# Reading a minibinder's interface with a single-stranded DNA-binding protein

The target is the SSB domain of the single-stranded DNA-binding protein from Xylella fastidiosa: INKVILVGNLGNDPDIKYTQGGMTITTISLATTSVRKDKDGNTQERTEWHRVKFFGKLGEIAGEYLRKGSQCYIEGSIRYDKFTGQDGQERYVTEIVADEMQMLG

The starting design is a 92-residue minibinder: GLNVYLIPKEGGDESPRTVINALEEVRDAAKEVLGDDFKDRHFAMSFRADSKYFVANVFGVSAERARQIAARVREIRSDDLASFNLEFEVVQ

Predicted complex (target, then binder):
């Protein structure tokens, strides 16, 4: 099973790109924040940033209507990719490929 | 709760603008029926990559309130909603 479930807020407006065939690829940076108290009773917040991709029709909707600060629910799968940068170094990226989105509110 | 399924008609407009406008009209109907009881957490718009339809979700309402919202949605006459066949599901 490869399932990721996130509820969070966009850190920036969506990035919209297209394949040569015209399929929409929308990418967002989604913030999730957990809160807990440390041993001294102080509040600690930890924010994690997730790269989420939407393809096709789902990408069209996400790209048109999500904005910085938008809250959404995401279901998808985690994917690990590797690419070579212009400097010749290998880079590793972790992405969530969305198969469902709910716009909250 | 209530789910309202928006099923595109043949030849209907499925543009993101039309889809979102139609779903917002369902939200407006829920707000009208619930009045001050409406909270943002009661409503979501659901989109799936493998689905041909779109869903407005109304959470946390009684079956009676769900039926009232469905009745109000059936009264709406708009070009955006006219792009869809509507199906209603009252959920516990």
């Amino acid at each position: 099973i490869n399932k990721v479930i996130l509820v969070g807020n966009l850190g920036n407006d969506p990035d919209i790109k297209y394949t040569q065939g015209g399929m929409t690829i929308t990418t967002i940076s989604l913030a999730t924040t957990s809160v807990r108290k440390d041993k001294d009773g102080n509040t600690q917040e930890r924010t994690e940033w997730h790269r989420v991709k939407f393809f096709g029709k789902l990408g069209e909707i996400a790209g048109e209507y999500l904005r910085k600060g938008s809250q959404c629910y995401i279901e998808g799968s985690i994917r690990y990719d590797k690419f070579t940068g212009q400097d010749g170094q290998e880079r590793y990226v972790t992405e969530i490929v969305a198969d469902e989105m709910q716009m909250l509110g | 709760g209530l789910n309202v399924y928006l099923i595109p008609k043949e030849g209907g407009d499925e543009s993101p603008r039309t889809v979102i406008n139609a779903l917002e009209e369902v939200r407006d109907a829920a707000k009208e029926v619930l009045g001050d009881d409406f909270k943002d957490r009661h409503f979501a718009m659901s989109f799936r990559a493998d689905s041909k339809y779109f869903v407005a979700n109304v959470f946390g309402v009684s079956a009676e309130r769900a039926r009232q919202i469905a009745a109000r949605v059936r009264e709406i006459r708009s070009d955006d909603l006219a792009s869809f066949n509507l199906e209603f599901e009252v959920v516990q």

The site combines the target's helical residues K57, L58, E60, I61, E64 and Y65 with its strand from A98 to L104, followed by G105. The binder's second strand pairs with that strand through backbone hydrogen bonds, while its first helix rests against the target's helix.

Structures and changes in binding are all computed here, not measured. Each trial makes swaps in the best binder so far, the incumbent, and is compared with it.

## The edges of the site

What does D40→H/R48→N do to the starting design?

Result: It is predicted to bind far more weakly. Originally, the binder's loop residue D40 touches target G105, and R48, on its second strand, forms a salt bridge with target E100. Asparagine cannot supply that positive charge, a plausible cost, but the variant cannot be placed reliably enough to inspect its contacts.

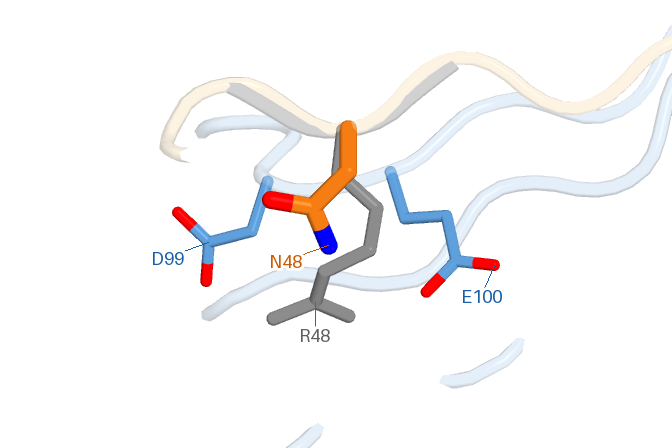
R48→N near target D99 and E100, with the old side chain gray, the new one orange and target residues blue. Here and below, any dashes link polar atoms that lie close in one sampled model; some don't hold up in repeat predictions, and the text doesn't count them.

How does E14→P/I20→M, in the first helix and the loop before it, compare?

Result: This design is predicted to bind more tightly and becomes the incumbent. P14 keeps the backbone hydrogen bond to target K57, and M20, like isoleucine, lies against target Y65 and M103. Binder D13 gains a salt bridge to target K57, while binder P16 loses contact with target E60. Proline may steady the loop, or flexible methionine may fit better.

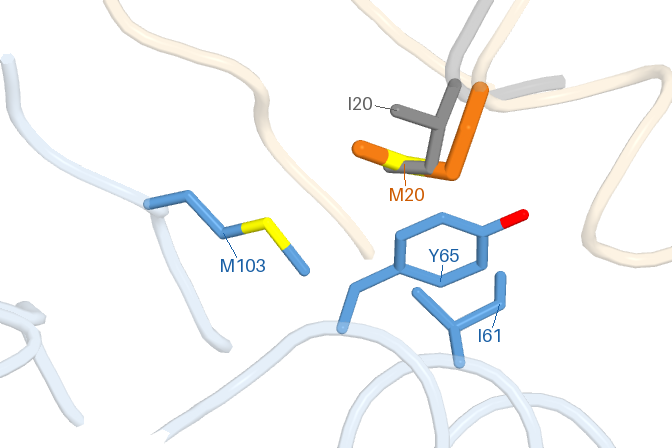
I20→M beside target I61, Y65 and M103.

What follows from P14→V/F54→L?

Result: The variant is predicted to bind much more weakly, and its position on the target is uncertain. Valine lacks proline's constraint on the loop near target K57. Leucine shrinks a third-strand side chain that meets target I61 in the starting design. Either swap could be responsible.

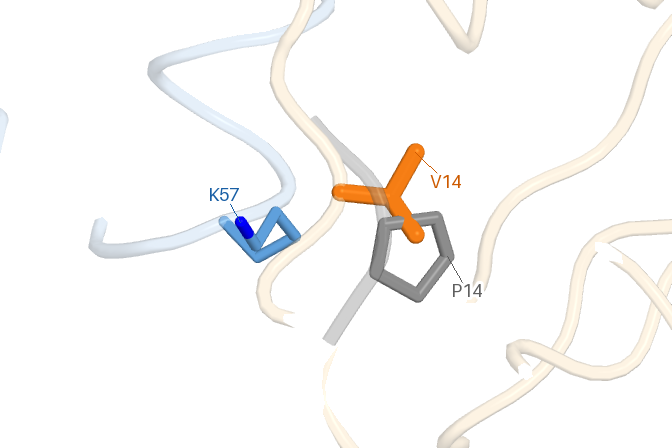
P14→V next to target K57.

What happens with the bulkier side chains of M20→F/A49→L?

Result: The design is predicted to bind far more weakly. F20 still touches target Y65 and M103. L49, just past the binder's second strand, keeps alanine's contact and backbone bond with target D99 and also reaches target L58. Binder R17 even gains a salt bridge to target E64, so the contacts do not explain the loss.

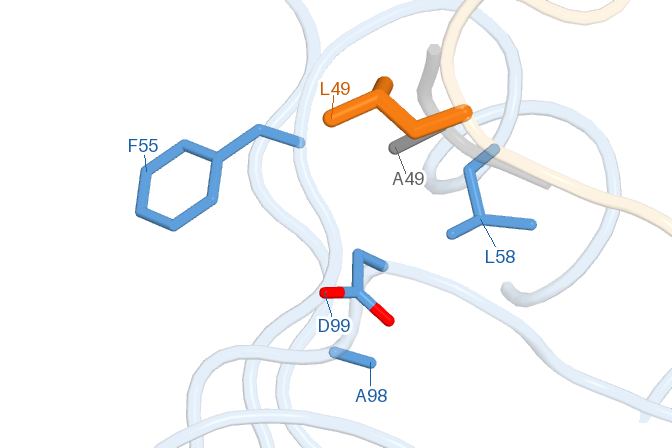
A49→L among target F55, L58, A98 and D99.

How does V19→I/D40→S fare?

Result: Predicted to bind more tightly, it takes over as incumbent. In the first helix, V19 has no lasting target contact, whereas the slightly larger I19 grazes target K57 and I61. S40 touches target G105 as aspartate does. Extra hydrophobic bulk or the removal of a charge might help, but the trial cannot separate them.

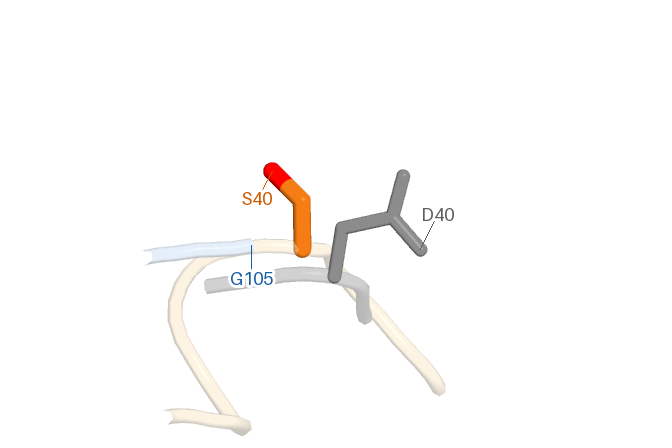
D40→S beside target G105.

## The paired strands and the neighboring helices

What is the effect of R27→M/F47→N?

Result: This pair is predicted to bind much more weakly. On the second strand, F47 nestles against target I61, M101 and M103. N47 keeps the backbone bond to target M101, but its side chain meets only I61, suggesting that a small polar group covers this greasy patch poorly. In the first helix, M27 loses arginine's hydrogen bond to the backbone of target G105.

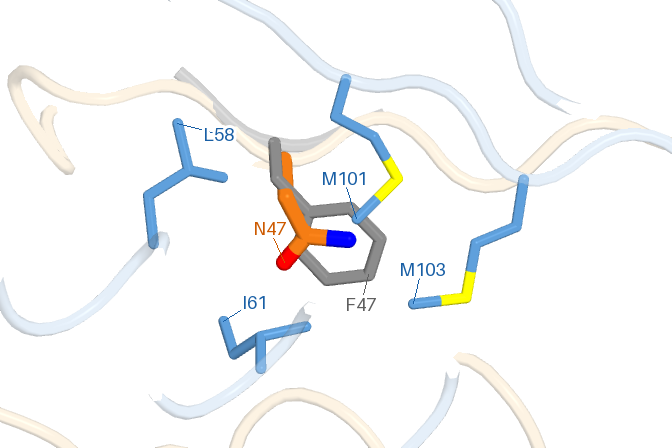
F47→N facing target L58, I61, M101 and M103.

Where does R17→E/F54→P leave the design?

Result: It is predicted to bind more weakly. In the first helix, E17 replaces a glancing contact with a backbone hydrogen bond to target Y65, while P54 loses phenylalanine's faint touch on target I61. Proline lacks a backbone amide hydrogen, so it may disrupt the binder's own sheet.

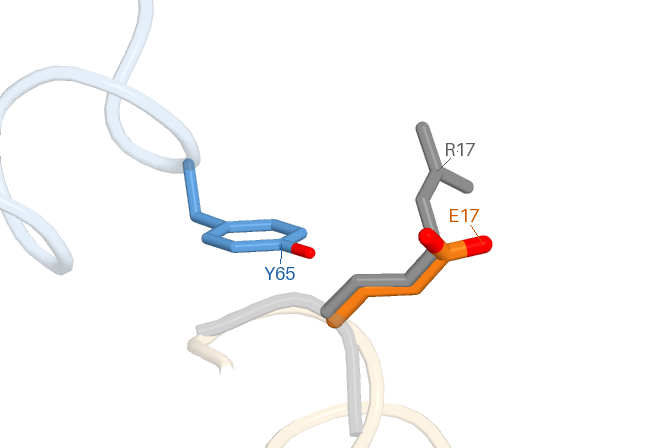
R17→E near target Y65.

What about M45→N/A49→M, along the second strand and the loop after it?

Result: The variant is predicted to bind more weakly. N45 and M49 keep the backbone bonds to target M103 and D99, respectively, and binder F47 gains contact with target L58. These contacts offer no clear cause, though asparagine is generally a poor strand former and methionine needs more room than alanine.

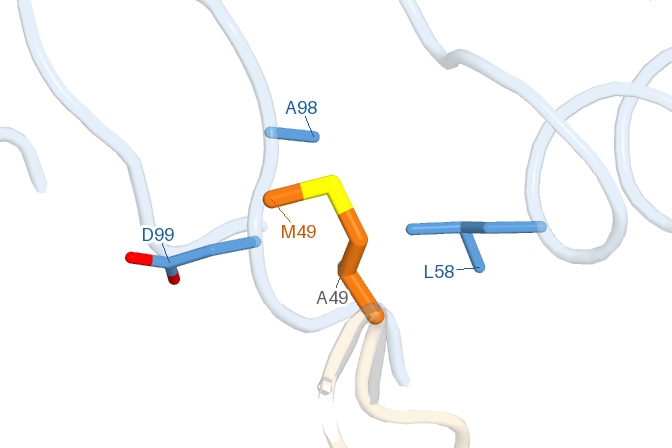
A49→M beside target L58, A98 and D99.

How does the binder respond to P16→Y/F43→Q?

Result: It is predicted to bind far more weakly. Early in the first helix, P16 touches target E60 and I61, whereas Y16 meets target E60, E64 and Y65. On the second strand, Q43 retains the backbone bond to target G105. However, binder S40 parts from that glycine and binder R48 loses its contact and salt bridge with target E100, hinting at a wider shift.

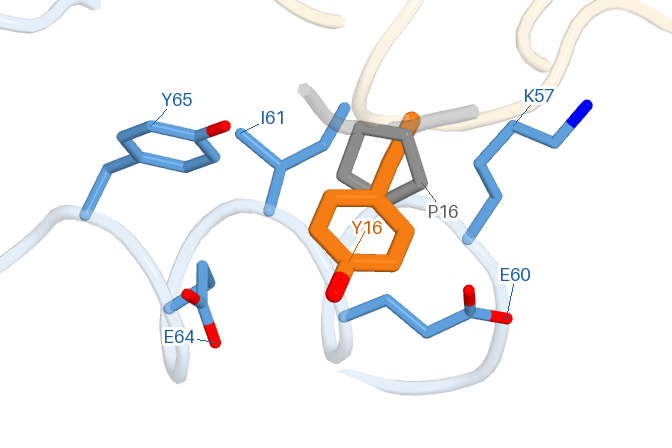
P16→Y against target K57, E60, I61, E64 and Y65.

## The hydrophobic patch and its surroundings

What comes of F47→W/A49→K?

Result: This design is predicted to bind much more weakly, with no dependable model of the complex. In the incumbent, F47 sits against target I61, M101 and M103, and A49 against target D99. Both replacements are larger and lysine adds a charge, so crowding is one possible explanation.

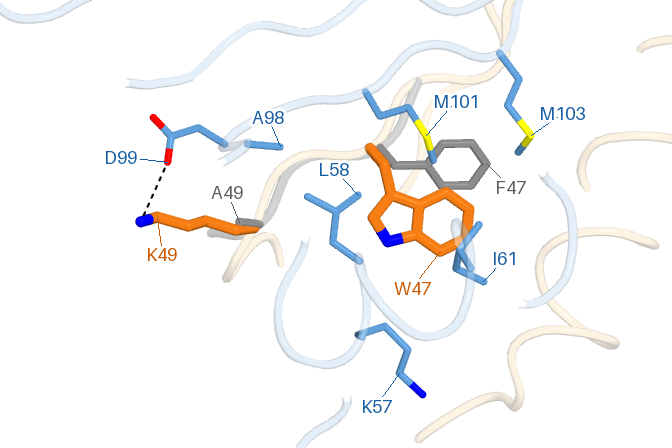
F47→W/A49→K with target K57, L58, I61, A98, D99, M101 and M103.

And what of R27→H/F47→M?

Result: The variant is predicted to bind about as tightly, so the incumbent stays. M47 preserves phenylalanine's contacts and adds target L58, suggesting that a flexible hydrophobic chain can stand in for the ring. Binder I19 settles against target K57 and I61, and binder M20 also reaches that isoleucine. These gains may offset the hydrogen bonds to target G105 lost at binder positions 27 and 43.

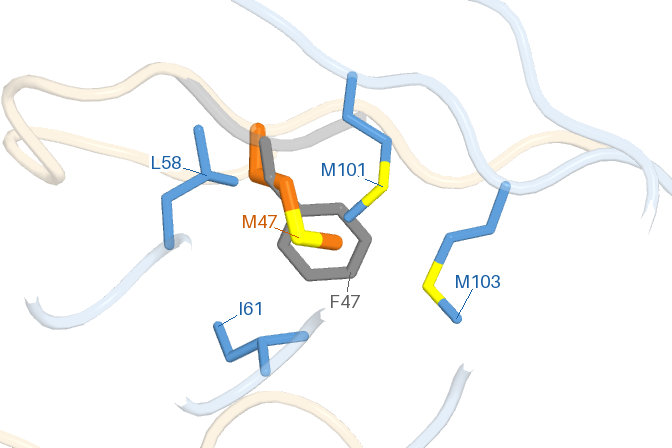
F47→M amid target L58, I61, M101 and M103.

What do the positive charges of M45→K/F59→R bring?

Result: The design is predicted to bind more tightly, and both swaps carry forward. K45 keeps the backbone bond to target M103. In a binder loop, F59 has no steady partner on the target, but R59 hydrogen-bonds to target Q102 as binder S46 gives up its own bond there. Binder F47 also gains target L58. The new polar contact may contribute, although neither swap is tested alone.

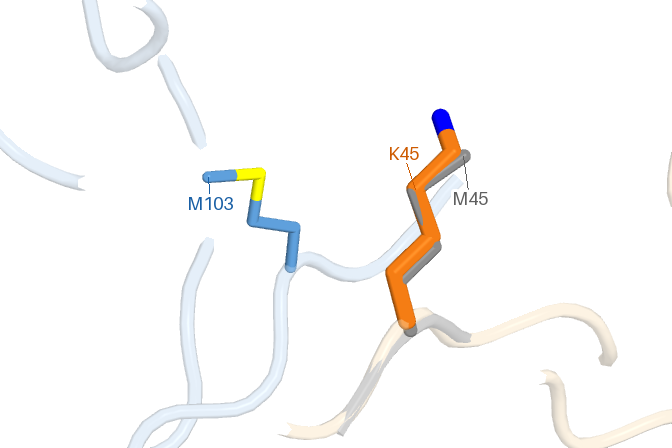
M45→K alongside target M103.

How does D13→E/F47→Y measure up?

Result: It is predicted to bind far more weakly. E13 keeps the loop's negative charge yet loses the salt bridge to target K57. Y47 holds on to target I61, M101 and M103 but loses L58. Its hydroxyl may be costly to bury among hydrophobic residues, and the missing salt bridge could add to that cost.

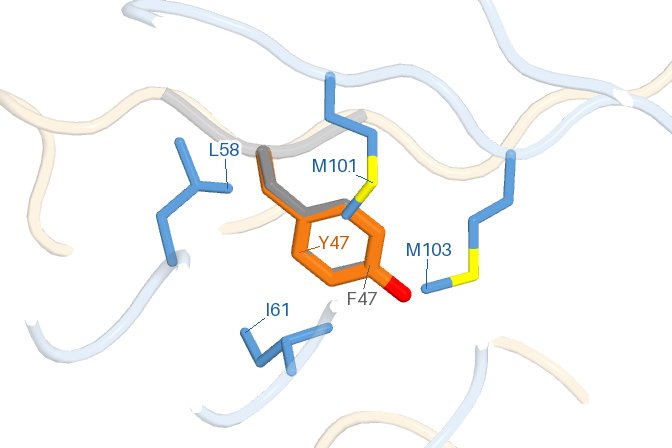
F47→Y facing target L58, I61, M101 and M103.

## The binder's loops and first helix

What changes with the loop swaps S15→F/R59→D?

Result: Predicted binding is about the same, and the incumbent remains. F15 loses serine's light touch on target K57, D59 loses arginine's bond to target Q102, and binder F47 and R48 let go of target L58 and E100, respectively. In possible compensation, binder S46 hydrogen-bonds to target E100 and touches Q102, while binder S51 meets target K57.

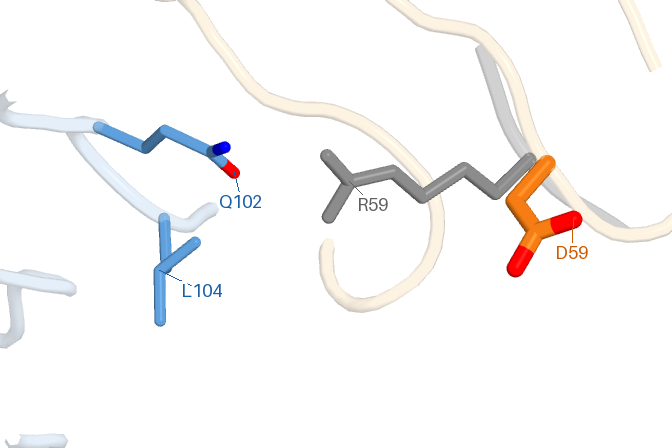
R59→D near target Q102 and L104.

What does P16→T/R17→E do in the first helix?

Result: This variant is predicted to bind about as tightly and is not kept. T16 extends proline's contact with target I61 to E64 and Y65, while E17, like arginine, only brushes target Y65. Binder D13 loses its salt bridge to target K57, so that bridge appears dispensable here.

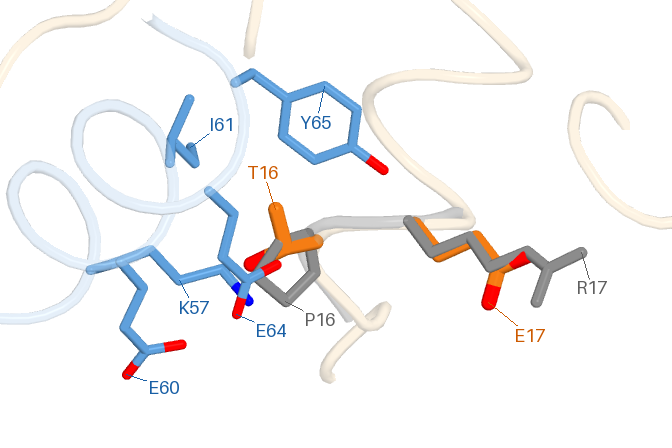
P16→T/R17→E beside target K57, E60, I61, E64 and Y65.

How does M20→F/S40→D turn out?

Result: Predicted binding is essentially unchanged, leaving the incumbent in place. F20 retains contact with target Y65 and M103, D40 with target G105, and binder K45 now leans on target M103. Since phenylalanine is tolerated here, A49→L becomes the likelier cause of the earlier M20→F/A49→L loss, though the surrounding sequences differ.

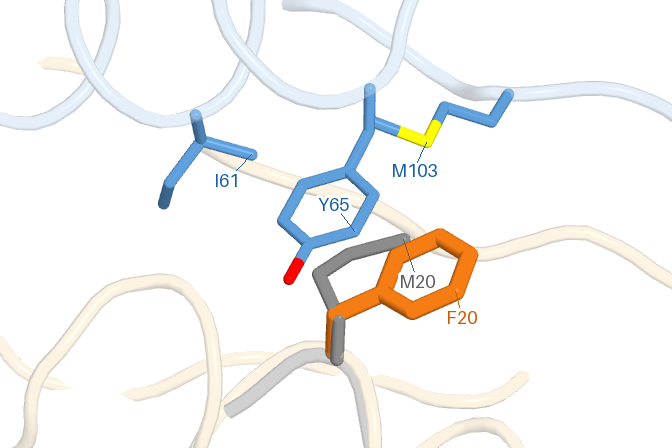
M20→F next to target I61, Y65 and M103.

What is the outcome of P16→R/F47→S?

Result: The design is predicted to bind much more weakly, and no trustworthy bound arrangement emerges. Serine is probably too small and polar to replace F47 against target L58, I61, M101 and M103. Arginine also puts a long, charged chain where P16 meets hydrophobic target I61, so both swaps may matter.

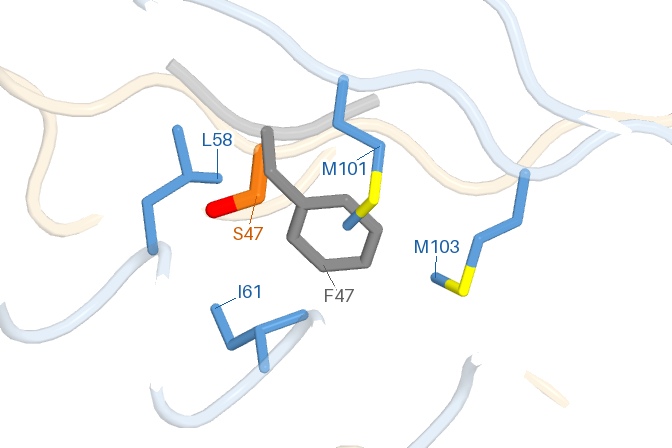
F47→S opposite target L58, I61, M101 and M103.

## The whole interface

The best design overall carries E14→P/V19→I/I20→M/D40→S/M45→K/F59→R and is predicted to bind far more tightly than the start, with a confidently modelled interface.

Its sequence is: GLNVYLIPKEGGDPSPRTIMNALEEVRDAAKEVLGDDFKSRHFAKSFRADSKYFVANVRGVSAERARQIAARVREIRSDDLASFNLEFEVVQ

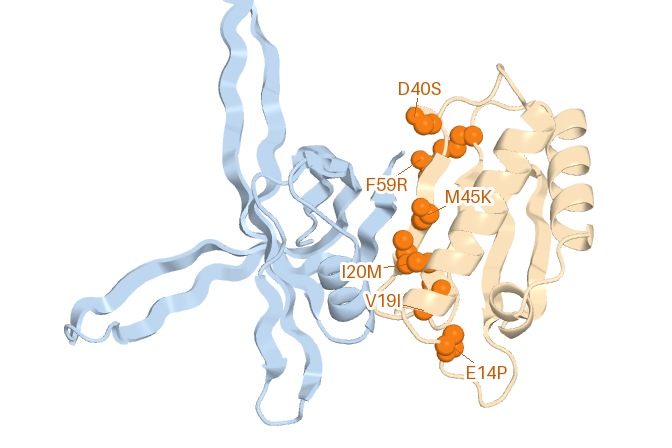
The final complex, with the target pale blue, the binder pale orange and side chains that differ from the start as orange spheres.

The predictions favor a binder that pairs with the target's strand, using the backbones of binder positions 43, 45, 47 and 49 to bond with target G105, M103, M101 and D99. Beside this pairing, binder position 47 calls for a hydrophobic side chain, phenylalanine or perhaps methionine, to cover target L58, I61, M101 and M103. Methionine or phenylalanine at binder position 20 covers target Y65 and M103, and compact proline or threonine at 16 meets target I61.

Around the rim, the best design links binder D13 and P14 to target K57, binder R27 to target G105, binder R48 to target E100 and binder R59 to target Q102. The side-chain links look negotiable, since each disappears in some variant with similar predicted binding.

Because swaps come in pairs, the cautions are inferences. The predictions favor keeping alanine at binder position 49 and phenylalanine at 54, avoiding long or bulky residues at 16, and keeping small polar residues, tyrosine and tryptophan out of position 47.